Target, UPF0235 protein E3J82_03340 from a Thorarchaeota archaeon: MCPTYMSKMVVEDTADGVLLRVVVKPKSRTRTFIAEIGVESVNLNLRAPAREGKANAELLKRVAKLLKLSTADVVLVSGSKSRDKTLLIRGVMADRVLGALQAVKNNK

Starting nanobody (VHH): DVQLQASGGGSVQAGGSLRLSCVASQNLTDDNIVGWYRQVPGSQRERVALIIGDYTEYAGSVEGRFTISRDNAKNSIYLQMNNLKPEDSAVYYCRARYGRYYWGQGTQVTVSS

Modelled complex:
Amino acid sequence: MCPTYMSKMVVEDTADGVLLRVVVKPKSRTRTFIAEIGVESVNLNLRAPAREGKANAELLKRVAKLLKLSTADVVLVSGSKSRDKTLLIRGVMADRVLGALQAVKNNK
Amino acid sequence: DVQLQASGGGSVQAGGSLRLSCVASQNLTDDNIVGWYRQVPGSQRERVALIIGDYTEYAGSVEGRFTISRDNAKNSIYLQMNNLKPEDSAVYYCRARYGRYYWGQGTQVTVSS
């Protein structure tokens, strides 16, 4: 209950879905996708390099897969050239997004 | 801490226009989620408009009449309000995310018929 209130800074509901704040690490050697669910953002490990949109494409695909959504439902709205990114995840609510992230993190 | 200073409220006849301004004490970038909210006494604050990067969203009751914008060079967030109606009367607040969310002080908008 209390962690849900503190985690509001990671997600925010919108009319179109949920804004999710992430910090990505490209070219990561680890298999762990979710490195940390922080107070202000979720730290994610990506295998792809941070060039020619490859890391961004991997990010969208893996977030969509985690949430069992189409990649078309995950849109990068801010941070295309930055490790600090904001995603719009269409058609879902913040509690579903946060719950799915925590479930995946806790299984590892 | 971030301070947000909202201004530009006032009284106007229905059909008129107002422009609200909100100045942030820290650098504003396209990565900051910024929005305008309004509150009528006895009700919860409702989101009127939101902008992050190129994404914008408006409450249905103001869509087509209100425009949110920002000028990062001036650390400023704006709400252009056109074709104002009496039901737009409220205290308006700006909000910005710099890690956590920060609120400006309210500015009163009063629209008379």

Residues are numbered sequentially along each chain, not by an antibody scheme. All structures and changes in binding described here are computed, and none has been measured.

The site spans several target strands and neighbouring loops. The binder's CDR2 lies over target Leu19, Val77 and Thr86 and reaches the loop around Ala15. Binder Arg47, Arg95 and Tyr101 converge on target Glu12, while CDR1 and CDR3 both meet target Arg21.

## Mutant 1: R97W

R97W, in CDR3, ranks far worse than the starting design. Binder Arg97 rests against target Arg21, despite their like charges, and hydrogen-bonds to the backbone of target Met9 and Glu40. With tryptophan, the binder cannot be placed reliably. The rigid ring may be unable to reproduce arginine's reach in this setting.

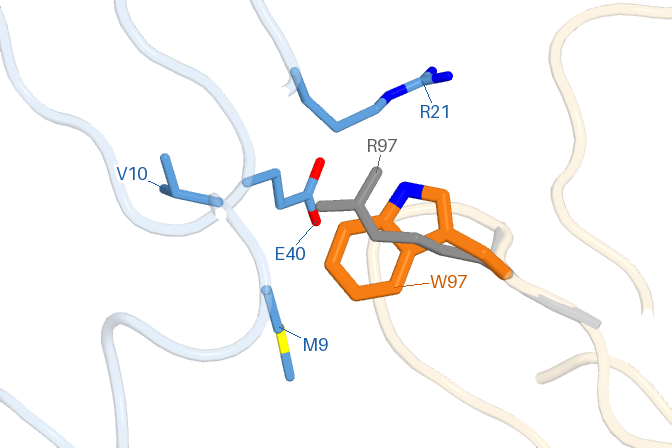
R97W laid onto the earlier pose near target Met9, Arg21 and Glu40, with the old side chain gray, the new one orange and target residues blue. In every panel, a dashed line is a polar contact in that particular model; the text counts only contacts that most of the models share.

## Mutant 2: D31W, E57N, Y101K

Together, D31W, E57N and Y101K are predicted to impair binding severely. In the starting design, binder Asp31 hydrogen-bonds to target Arg21 and Ser78, Glu57 to the backbone of target Ala15, and Tyr101 to target Glu12. The mutant has no dependable pose, and the loss cannot be assigned to any one mutation.

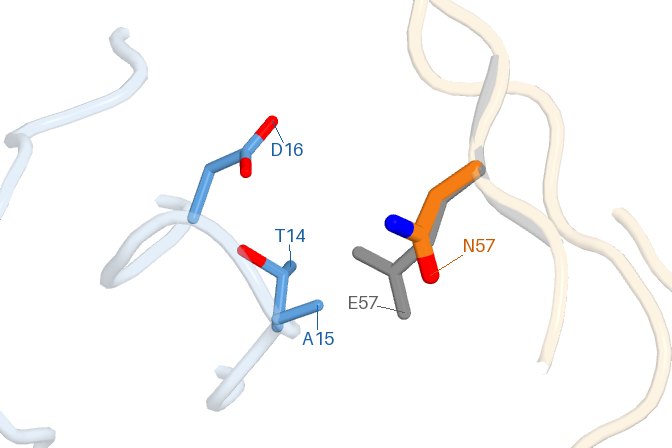
E57N laid onto the earlier pose beside target Thr14, Ala15 and Asp16.

## Mutant 3: I52V

The CDR2 mutant I52V is expected to be a stronger binder. Ile52 touches target Leu19, Val77, Ser78 and Thr86. Valine keeps only Leu19 and Thr86, but binder Asp54 gains a backbone-to-backbone hydrogen bond with target Val77. The shorter side chain probably lets the loop settle closer to that strand. This becomes the running best.

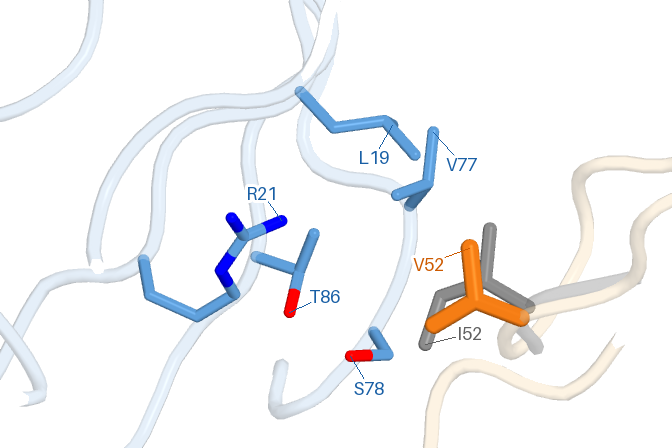
I52V among target Leu19, Val77, Ser78 and Thr86.

## Mutant 4: R97K

R97K ranks about level with the running best and is not kept. Lysine preserves the contact with target Arg21 and the hydrogen bond to the Met9 backbone, though not the one to Glu40. Another long, flexible hydrogen-bond donor seems an adequate substitute.

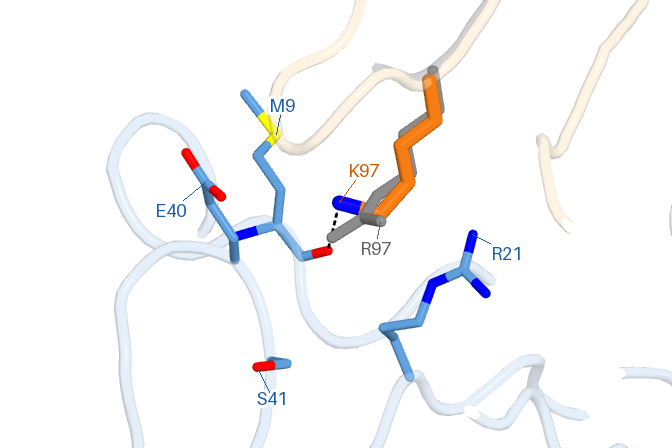
R97K near target Met9, Arg21 and Glu40.

## Mutant 5: D31N

D31N, in CDR1, is predicted to improve binding. In the running best, Asp31 hydrogen-bonds only to target Ser78. Asparagine keeps that bond and adds others to target Arg21, Asp84 and Thr86. Its amide can donate as well as accept hydrogen bonds, and it carries no negative charge to repel Asp84, which plausibly explains the gain. D31N joins I52V in the running best.

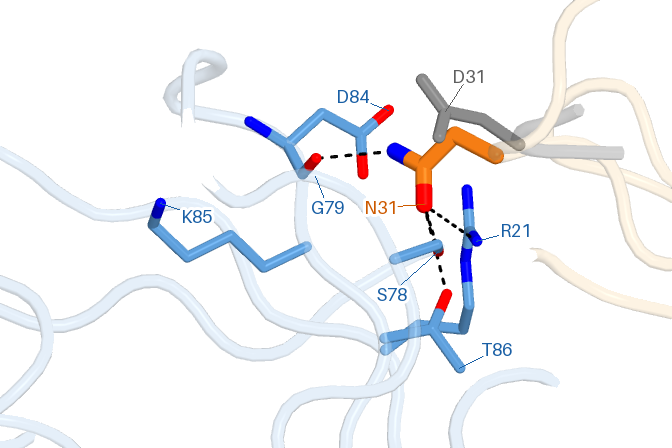
D31N among target Arg21, Ser78, Asp84 and Thr86.

## Mutant 6: R97W

Made on the updated running best, R97W is a much poorer predicted binder. Tryptophan lies against target Arg21 but loses arginine's bonds to the Met9 and Glu40 backbone. Binder Asn31 also gives up its side-chain bonds to target Arg21 and Thr86, and binder Ile33 leaves target Leu19. A few new contacts elsewhere apparently do not compensate.

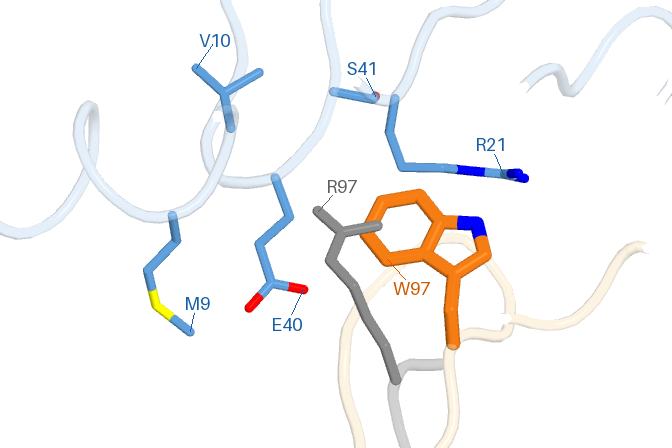
R97W beside target Met9, Arg21 and Glu40.

## Mutant 7: V52L

V52L ranks far lower than the running best. Binder Val52 sits against target Leu19 and Thr86, whereas the leucine mutant yields no trustworthy arrangement. With valine ahead of both isoleucine and leucine, the space appears to suit a small, beta-branched side chain.

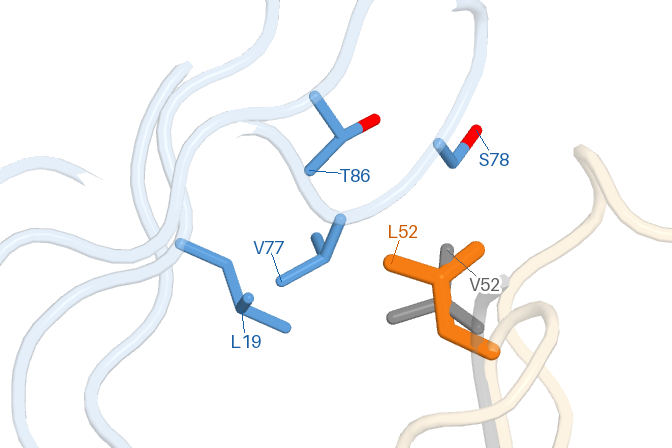
V52L near target Leu19, Val77 and Thr86.

## Mutant 8: E57L

E57L is expected to be a much weaker binder. Glu57, in CDR2, lies along target Thr14 and Ala15 and hydrogen-bonds to the Ala15 backbone, while leucine touches only Thr14. Binder Val52 also loses target Leu19, and the bond from binder Asp54 to target Val77 disappears. The cost may come from this wider loosening of CDR2 in the present pose.

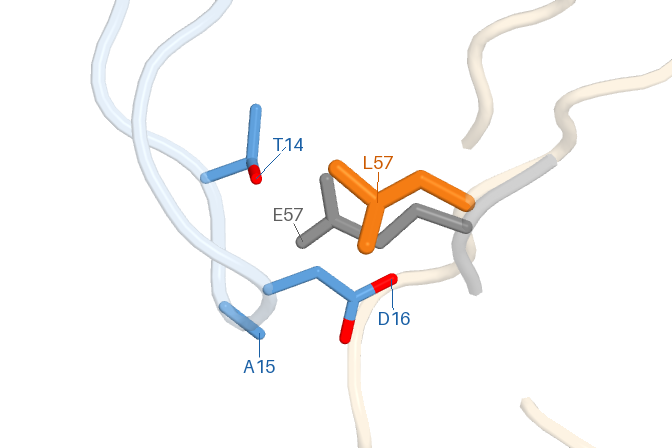
E57L beside target Thr14, Ala15 and Asp16.

## Mutant 9: R97H

With R97H, the design ranks worse. Histidine stays against target Arg21 but makes neither of arginine's bonds to the Met9 and Glu40 backbone, probably because it is too short. CDR1 gains backbone hydrogen bonds to target Ser78, but binder Ile33 and Arg100 lose their respective contacts with target Leu19 and Met9.

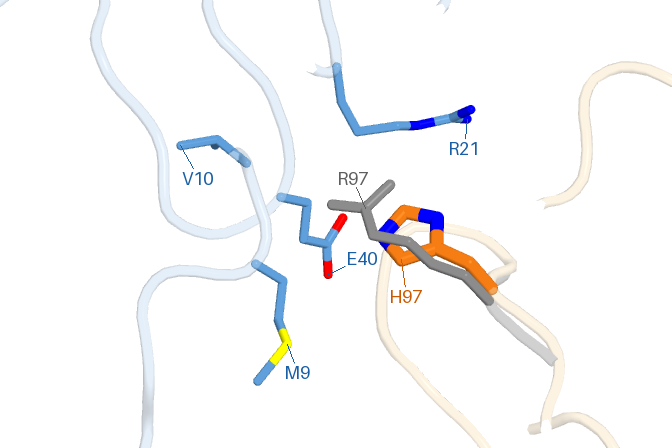
R97H near target Met9, Arg21 and Glu40.

## Mutant 10: D30W, L50P, D54E

The combination of D30W, L50P and D54E ranks far worse. Beforehand, binder Asp30 only grazes target Ser78, Leu50 rests on target Leu19, and Asp54 pairs its backbone with target Val77. Afterwards, no reliable pose emerges. Proline could distort the strand leading into CDR2, but its effect is not isolated.

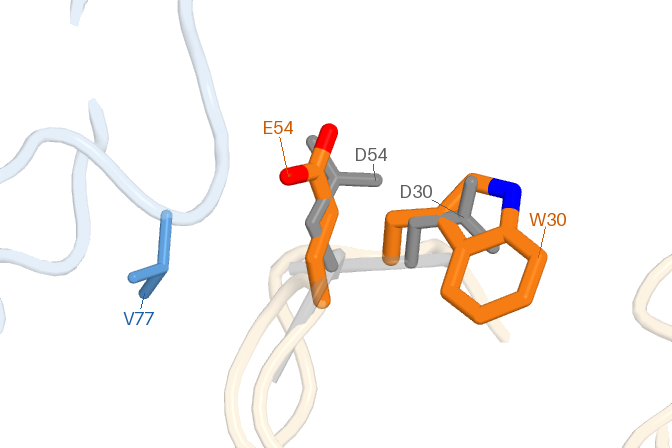
D30W and D54E laid onto the earlier pose, with target Val77.

## Mutant 11: G99H

G99H leaves predicted binding essentially unchanged and is not kept. Gly99, in CDR3, only brushes target Glu40, and histidine makes fuller contact with it. CDR1 gains backbone bonds to target Ser78, while binder Arg100 loses target Met9. The gains and the loss may roughly cancel.

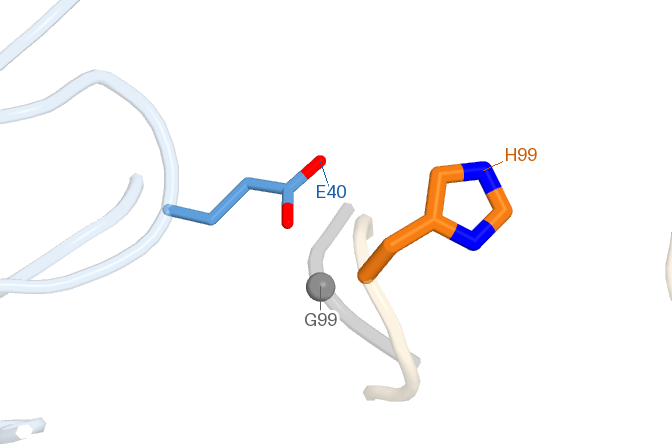
G99H beside target Glu40.

## Mutant 12: R95H

R95H, also in CDR3, is a poorer predicted binder. Arg95 forms a salt bridge with target Glu12, whereas the shorter, mostly neutral histidine makes no lasting target contact. Binder Arg97 also loses its hold on target Arg21 and Glu40. Despite added CDR1 contacts, the result suggests that Glu12 needs a long, positive partner here.

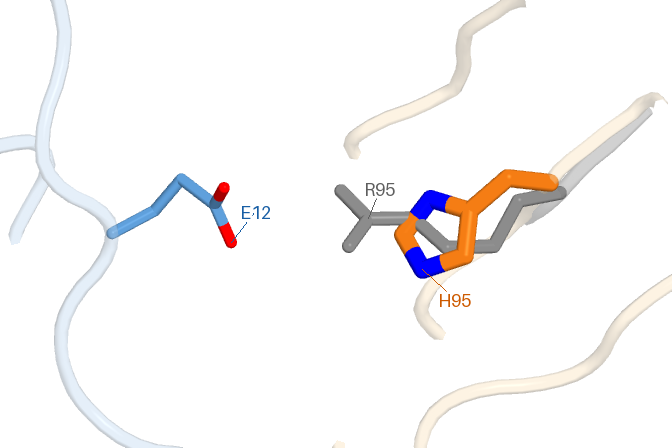
R95H near target Glu12.

## Mutant 13: R97F

R97F is predicted to impair binding sharply. Phenylalanine touches target Arg21 and Glu40, but its ring cannot replace arginine's hydrogen bonds to the target backbone. As with tryptophan, binder Asn31 loses bonds to target Arg21 and Thr86, and Ile33 leaves target Leu19. A ring introduced alone at position 97 seems to unsettle this pose.

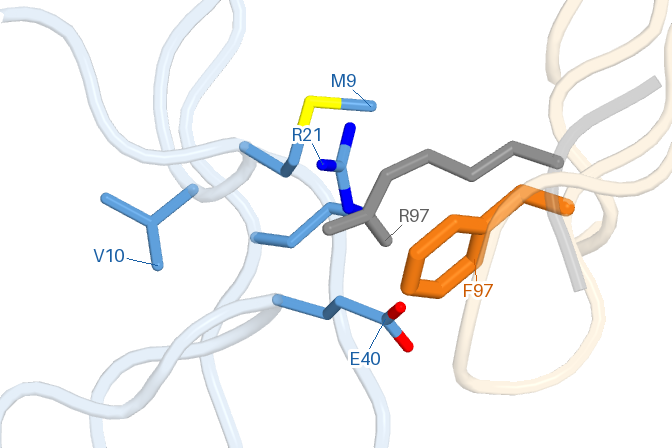
R97F beside target Met9, Arg21 and Glu40.

## Mutant 14: R100L

R100L ranks neither higher nor lower to any clear degree, so the running best stands. In this CDR3 position, leucine leans on target Met9 just as arginine does, and binder Asp30 gains a backbone bond to target Ser78. In this pose, the contact appears not to need a charge.

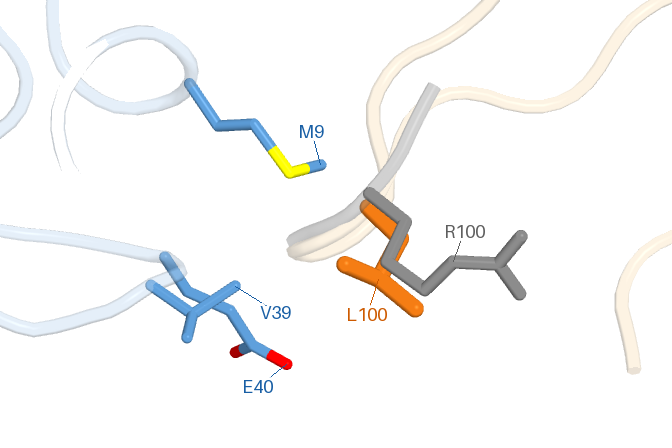
R100L near target Met9, Val39 and Glu40.

## Mutant 15: N31I

N31I is expected to be a far weaker binder. Asn31 hydrogen-bonds to target Arg21, Ser78, Asp84 and Thr86, and with isoleucine the complex cannot be modelled with confidence. A hydrocarbon side chain would probably leave this polar cluster unsatisfied.

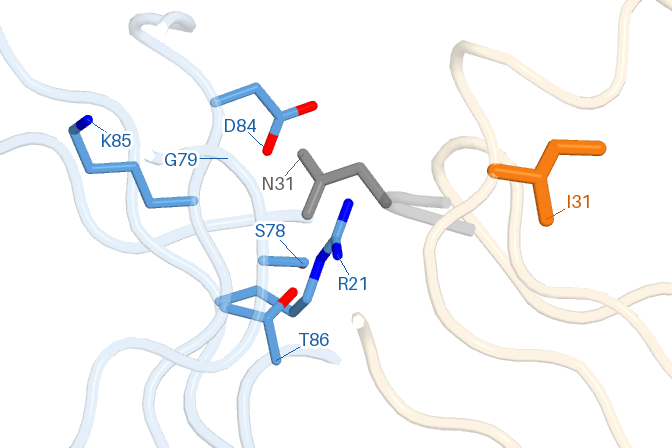
N31I laid onto the earlier pose among target Arg21, Ser78, Asp84 and Thr86.

## Mutant 16: V34D, R97W, Y101F

The mutant carrying V34D, R97W and Y101F ranks higher, and its pose shifts. In CDR1, Val34 has no steady target contact, but Asp34 forms a salt bridge with target Arg21. Trp97 gives up arginine's bond to Met9, still bonds to the Glu40 backbone, and spreads across target Arg21, Val22, Val23, Asp84 and Lys85. Phe101 lacks the hydroxyl that linked tyrosine to target Glu12. It instead nestles against target Met9, Val10, Arg21 and Glu40, with a backbone hydrogen bond to Glu40.

Elsewhere, binder Val52 gains target Val77 and Tyr55 bonds to the target Asp16 backbone, while Asn31 loses its bonds to Arg21 and Ser78. Binder Arg95 now sits close to the like charge of target Arg21, which Asp34 may help offset.

R97W alone ranks far worse, so its fit here seems to depend on one or both companions and the shifted pose. No single mutation can take the credit, and all three enter the running best.

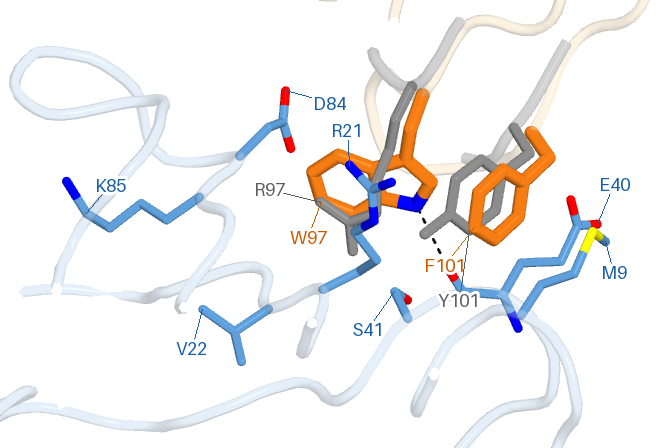
R97W and Y101F, with the old binder laid onto the new pose, among target Met9, Arg21, Val22, Glu40, Asp84 and Lys85.

## Mutant 17: N31F, G53S, R100N

Combined, N31F, G53S and R100N are predicted to impair binding. Asn31 now only skims target Ser78, and phenylalanine finds no stable partner. Ser53 turns glycine's faint contact with target Val77 into a hydrogen bond to its backbone. Arg100, which in the shifted pose forms a salt bridge with target Glu40, becomes an asparagine that hardly reaches it. That lost bridge is a plausible cause, but it is not isolated, and binder Tyr55 and Phe101 also lose contacts.

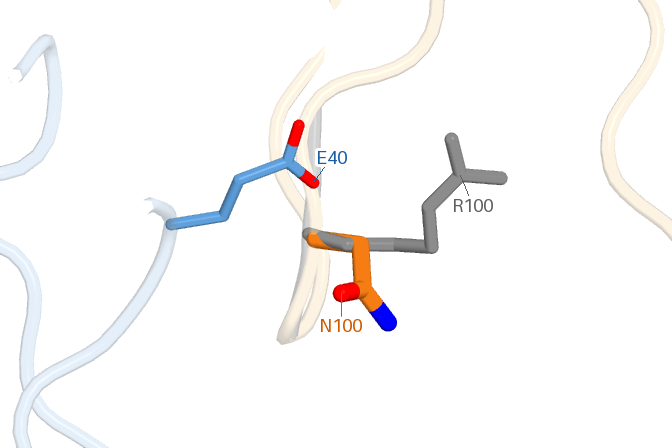
R100N beside target Glu40.

## Mutant 18: E57Y

E57Y ranks about the same as the running best and is not kept. Tyrosine retains target Thr14 and adds Asp16, but loses glutamate's contact and hydrogen bond with Ala15. Binder Tyr55 trades target Thr14 for Val77, Leu88 and Arg90. The Ala15 bond therefore seems dispensable here. The contacts do not settle why tyrosine is tolerated when leucine, tried in the earlier pose, is not.

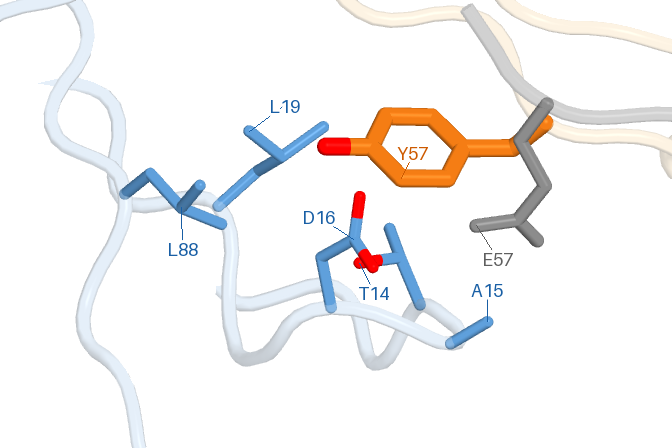
E57Y near target Thr14, Ala15 and Asp16.

## The final design

The best design overall is mutant 16, which carries D31N, V34D, I52V, R97W and Y101F. It ranks far better than the start, and its interface is predicted with confidence.

Final sequence: DVQLQASGGGSVQAGGSLRLSCVASQNLTDNNIDGWYRQVPGSQRERVALIVGDYTEYAGSVEGRFTISRDNAKNSIYLQMNNLKPEDSAVYYCRAWYGRFYWGQGTQVTVSS

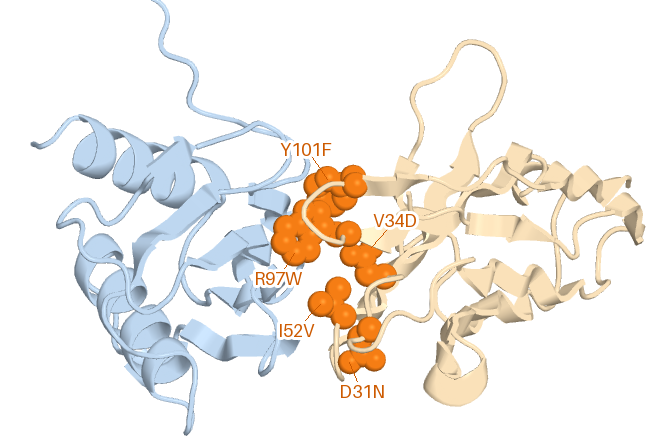
The final complex, with the target pale blue, the binder pale orange and side chains that differ from the start as orange spheres.

## What this target wants

The predictions favor long, positive side chains facing target Glu12. Binder Arg47 and Arg95 both form salt bridges with it, supported by a hydrogen bond from Tyr37, and histidine is a poorer choice at 95.

Over target Leu19, they favor close hydrophobic packing from binder Leu50 and a compact valine at 52, where larger side chains are best avoided. Binder Tyr55 and Glu57 cover the target from Thr14 to Asp16. Position 57 accepts tyrosine in the final pose, while leucine fares badly in the earlier one.

Around target Arg21, the predictions favor two different arrangements. The earlier pose prefers arginine or lysine at binder position 97 and a small polar amide at 31, and it disfavors isoleucine at 31 or a ring added alone at 97. The higher-ranking pose uses Asp34 to pair with the charge of Arg21 while Trp97 and Phe101 pack around it, and these are best carried as a set. In that pose, binder Arg100 pairs with target Glu40 and is probably worth keeping, although its charge seemed unnecessary earlier. A preference seen in one pose needs checking again whenever the binder shifts.